Biochemist: This site on a bacterial GCN5 family acetyltransferase mixes nonpolar side chains with charged ones. How does an 80-residue minibinder cover the first without stranding the second away from water?

Target: MITYYADKYKEEVIKLILHVQNDEYGVGISVEEQPDILDIQSNYVKAGGNFWVALNENGDVVGSIGLQKKTDDIAVLKKFFVYKDYRGKELAIGTGLYETMLDFAQKHRFSKVILDTPSKATRSHSFYKKVGFKEITKSDLPIQYDYPDRDSLIFMLDLISQ

Starting binder: DDDDLGEIAEALERWLFEDGDDFQDSPAAQRIFQENSRLIHLVLKYLRDGLELMPEETKRQYRALRRKLRRAKRAYRAAQ

Structural biologist: It starts with two helices and their connecting loop. All structures and outcomes here are computed, not measured. Residues we number below 50 are the binder's; the rest are the target's. Each design is compared with the template, the best so far.

Biochemist: L44, in helix 2, packs against T95, Y98 and E99. True or false: L44N would favor binding.

Structural biologist: False; it is predicted to disfavor it. Asparagine hydrogen-bonds to E99 but leaves Y98, probably a poor trade for nonpolar packing.

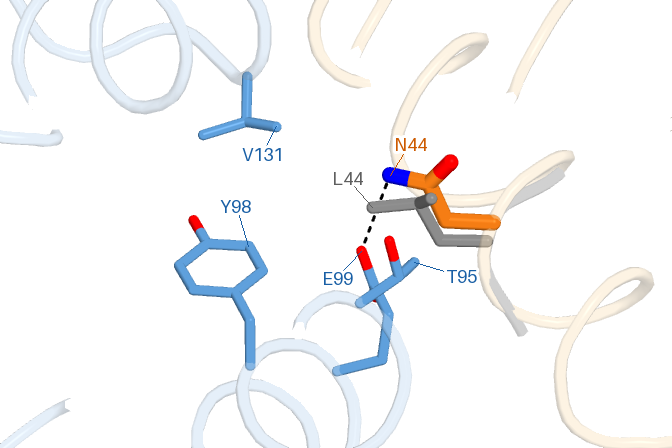
L44N near T95, Y98, E99 and V131, with the old side chain gray, the new orange and target residues blue. Dashes in these pictures mark polar contacts in a single prediction; the text counts only contacts that most of the models share.

Biochemist: Loop residue Q24 touches and hydrogen-bonds to K130. Does Q24V make a weaker binder?

Structural biologist: No, a stronger one in the prediction, and it becomes the template. Valine keeps the packing without the bond, so touching the lysine's hydrocarbon stem may suffice.

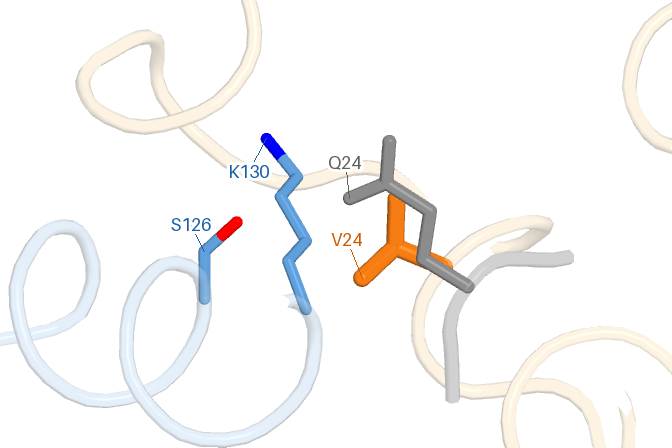
Q24V beside S126 and K130.

Biochemist: F33, in helix 2, rests against K129 and K130, and L44 against T95, Y98 and E99. Would F33H with L44M leave binding unaffected?

Structural biologist: No, predicted binding drops sharply. Histidine loses K129, while methionine adds F127 and V131. This design cannot separate their effects.

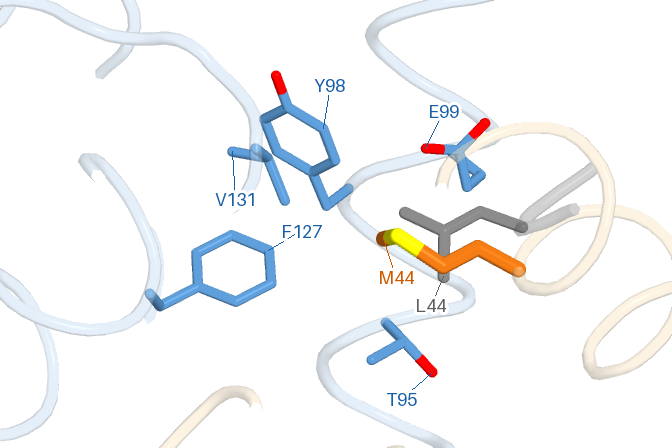
L44M among T95, Y98, E99, F127 and V131.

Biochemist: Does L44M alone, replacing that same leucine, weaken or strengthen the association?

Structural biologist: It strengthens the modelled association and joins the template. Methionine keeps T95 and Y98 and exchanges E99 for V131; its flexible, nonpolar chain probably fits better. That implicates F33H in the preceding drop.

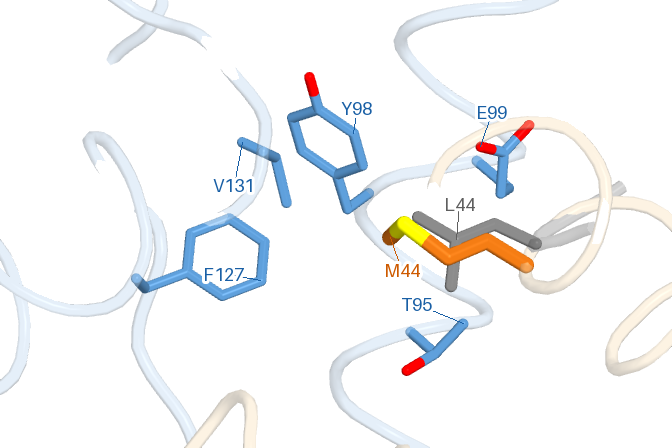
L44M with T95, Y98, E99, F127 and V131.

Biochemist: In helix 1, E13 touches G88, K89 and A92 and hydrogen-bonds to G94 and T95, while R14 grazes G88. Does binding fall after E13F with R14G?

Structural biologist: Yes, steeply, by prediction. The binder shifts, F13 only brushes K130, and G14 makes no lasting contact. Lost hydrogen bonds or a helix loosened by glycine could each be responsible.

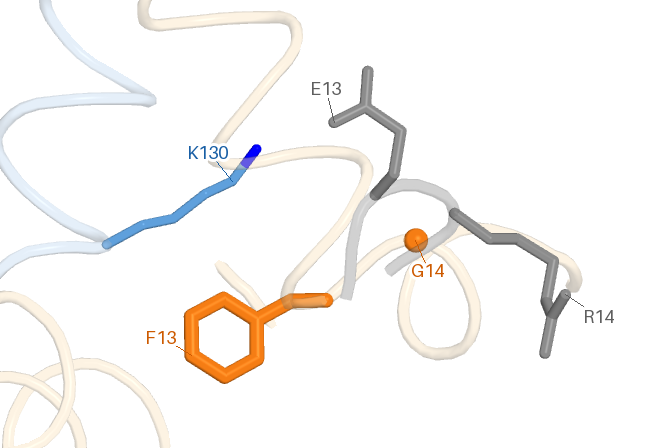
E13F and R14G with K130, the old binder overlaid on the new pose.

Biochemist: F33 lies against K129 and K130, and M44 against T95, Y98 and V131. Tell me what F33E with M44H does to affinity.

Structural biologist: It greatly lowers predicted affinity. No reliable placement emerges, so new contacts are unknown. Making two nonpolar contacts polar is a plausible cause.

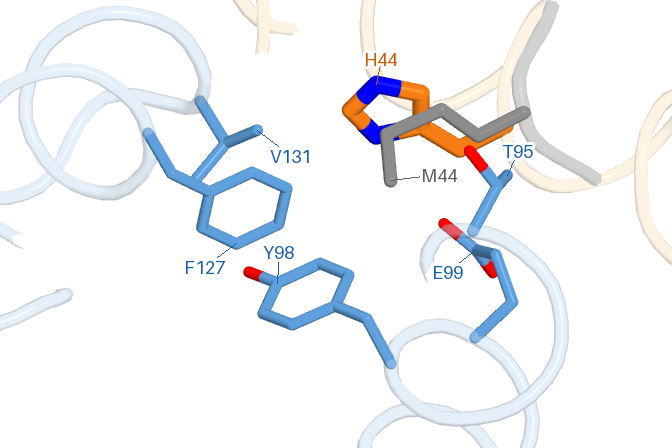
M44H near T95, Y98, E99, F127 and V131, the variant overlaid on the earlier pose.

Biochemist: Loop residue D19 forms a salt bridge with R123. True or false: D19T would favor binding.

Structural biologist: False; computed binding declines. Threonine touches T122 and R123, but a neutral side chain presumably cannot replace the charge pairing.

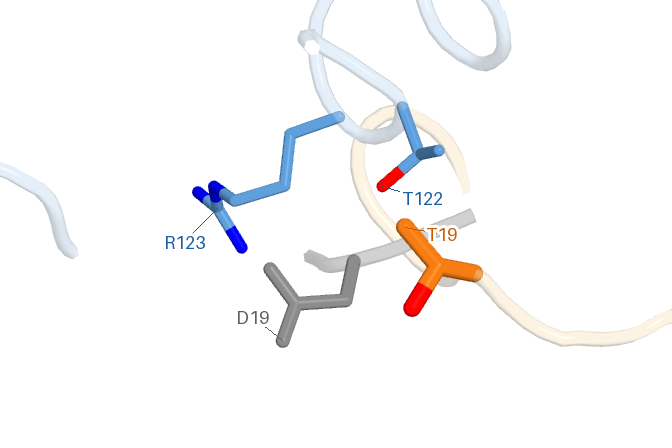
D19T beside T122 and R123.

Biochemist: Q30, in helix 2, just grazes K129. Does Q30L make a weaker binder?

Structural biologist: Yes, much weaker, as modelled. Leucine settles against K129 and K130, but the D25 salt bridge to K129 and the packing of W15 on K130 disappear. It may displace more useful partners.

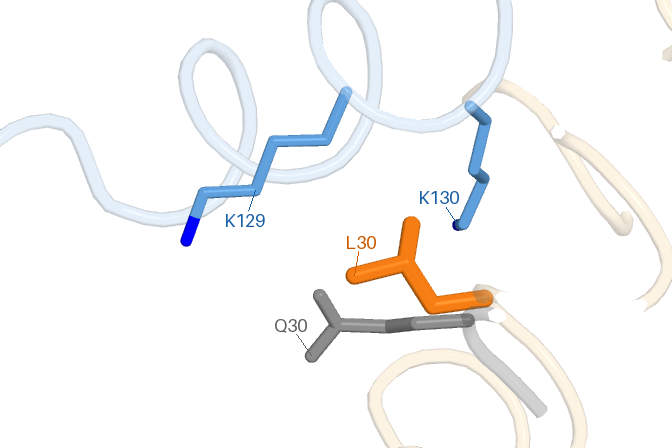
Q30L with K129 and K130, the old binder overlaid on the new pose.

Biochemist: F17, in helix 1, contacts F80, G94, T95 and F127. Would F17Y leave binding unaffected?

Structural biologist: No, predicted binding rises, and this becomes the template. Tyrosine retains F127 and hydrogen-bonds to T95's side chain and backbone. Its hydroxyl probably helps by finding polar partners while the ring still packs.

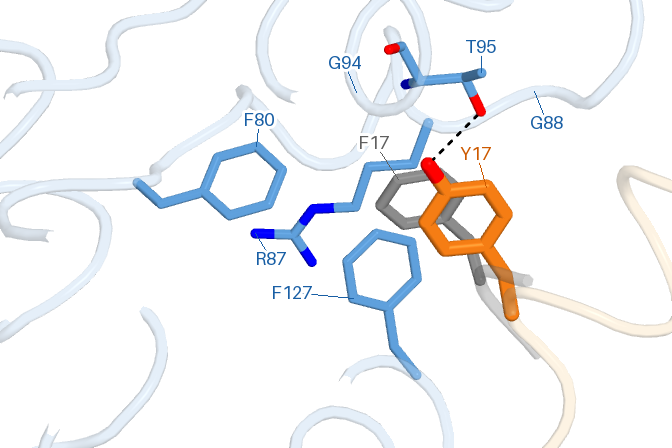
F17Y amid F80, R87, G88, G94, T95 and F127.

Biochemist: L47, in helix 2, sits against A92 and T95. Does L47W weaken or strengthen the association?

Structural biologist: It weakens it in the model. Tryptophan scarcely reaches either residue, and E13 and Y17 each lose a hydrogen bond to T95. The broad ring seems to fit poorly.

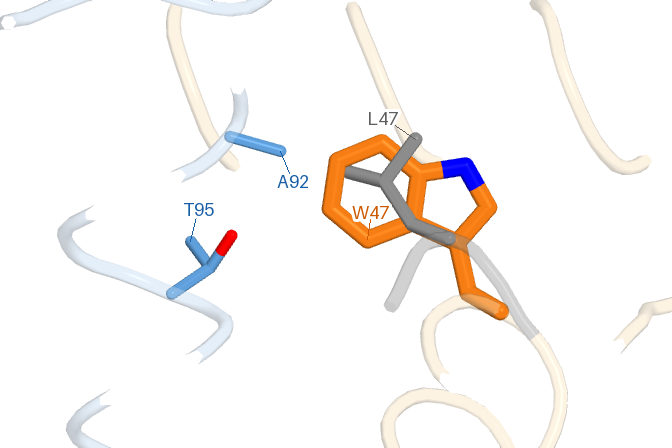
L47W beside A92 and T95.

Biochemist: Back to F33, lying against K129 and K130. Does binding fall with F33H alone?

Structural biologist: Yes, a large fall is predicted, although histidine touches both lysines and hydrogen-bonds to K129's backbone. Their stems likely prefer a nonpolar ring, consistent with both earlier designs that replaced F33.

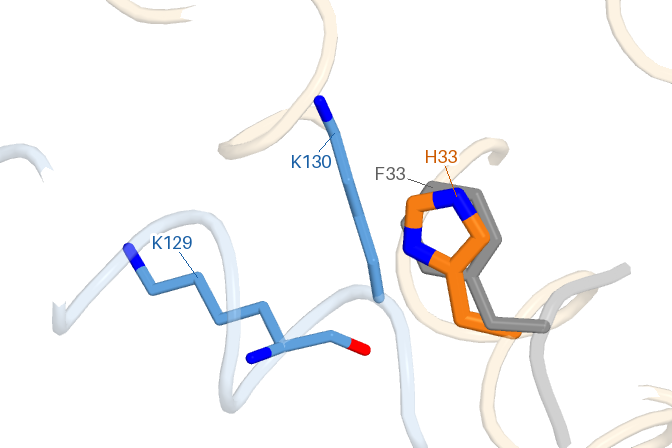
F33H against K129 and K130.

Biochemist: W15, in helix 1, packs against K130 and hydrogen-bonds to it through its own backbone. Tell me what W15M does to affinity.

Structural biologist: It lowers expected affinity sharply. The backbone bond survives but the packing goes, suggesting that the lysine needs tryptophan's broad face.

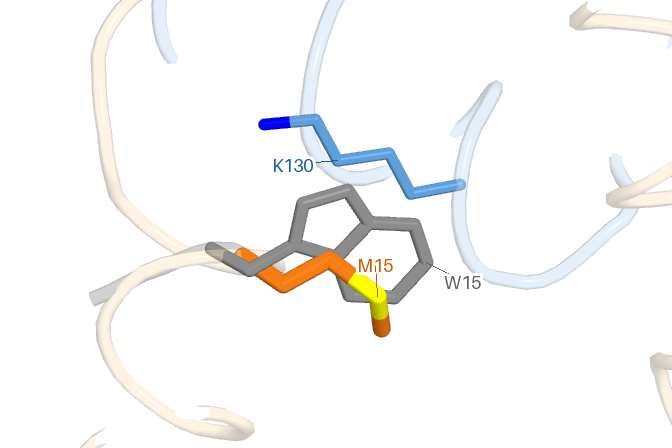
W15M beside K130.

Biochemist: L47 still touches A92 and T95. True or false: L47F would favor binding.

Structural biologist: False; predicted binding is far weaker. Phenylalanine only skims A92, and E13 again loses its bond to T95. Both rings seem to fit less well than leucine, though the contacts don't explain why the smaller costs more.

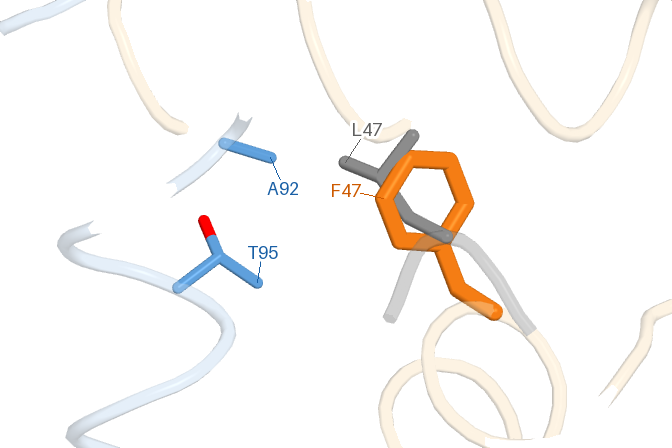
L47F near A92 and T95.

Biochemist: In helix 1, L12 has no lasting target contact, while E13 touches K89 and A92 and hydrogen-bonds to T95. Does L12F with E13Y make a weaker binder?

Structural biologist: No, a stronger one by prediction, and both enter the template. Y13 packs against A92 and T95, while F12 stays off the target. Tyrosine may cover that patch better, or F12 may steady the binder; neither is tried alone.

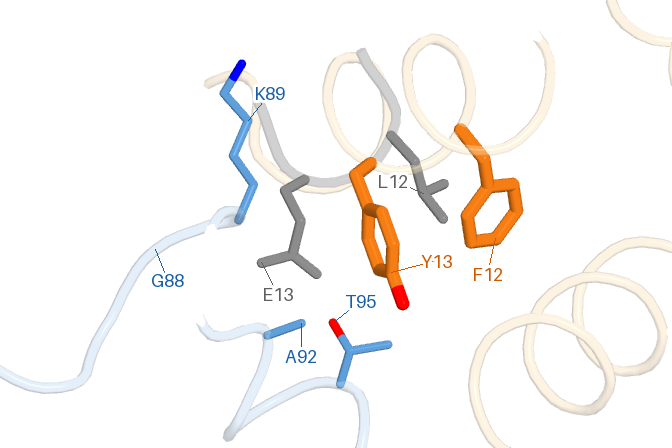
E13Y and L12F with G88, K89, A92 and T95.

Biochemist: L16, in helix 1, leans on F127. Would L16H leave binding unaffected?

Structural biologist: No, computed binding drops steeply. Histidine leaves F127 and hydrogen-bonds to K130's backbone, while Y13 loses A92 and T95. The polar bond apparently cannot repay the lost hydrophobic contact.

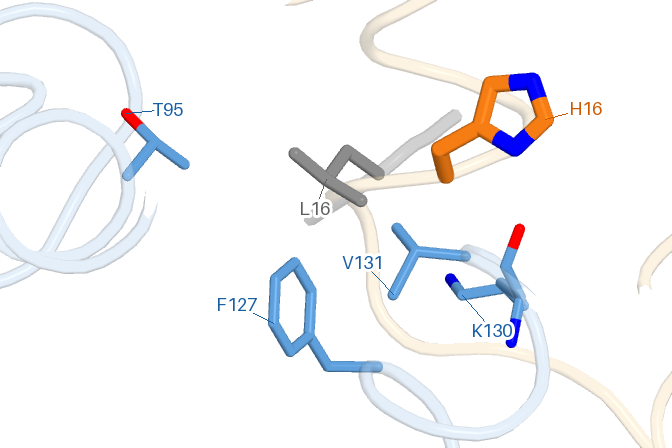
L16H among T95, F127, K130 and V131.

Biochemist: Which design is best overall?

Structural biologist: The one carrying L12F, E13Y, F17Y, Q24V and L44M. Its interface is confidently modelled, and it is predicted to bind far better than the starting binder.

Final binder: DDDDLGEIAEAFYRWLYEDGDDFVDSPAAQRIFQENSRLIHLVMKYLRDGLELMPEETKRQYRALRRKLRRAKRAYRAAQ

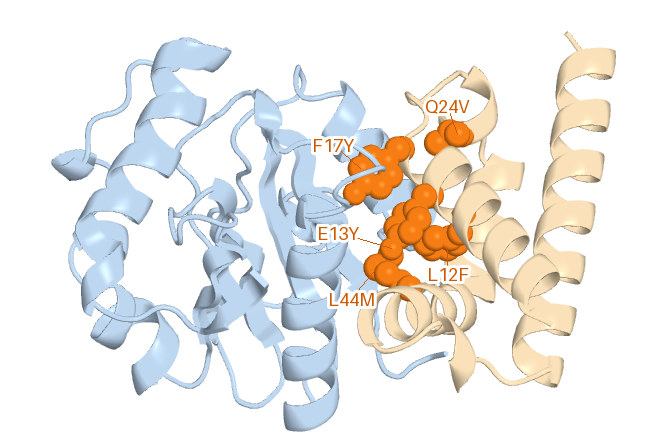
The final complex, with the target pale blue, the binder pale orange and substituted side chains as orange spheres.

Biochemist: So what does this target want?

Structural biologist: The predictions favor nonpolar cover for K129 and K130 from W15, F33 and V24, with leucine at 16 against F127. Around A92, T95 and Y98, they favor methionine at 44, a hydrogen-bonding tyrosine at 17, and tyrosine at 13 when paired with F12. Position 19 should stay acidic for R123. D25, H41, K45 and R48 also make polar contacts, though their worth is untested.

The predictions argue against histidine at 16 or 33, asparagine at 44, methionine at 15, leucine at 30, and tryptophan or phenylalanine in place of L47. Here a new hydrogen bond seems to pay only when the existing packing largely survives.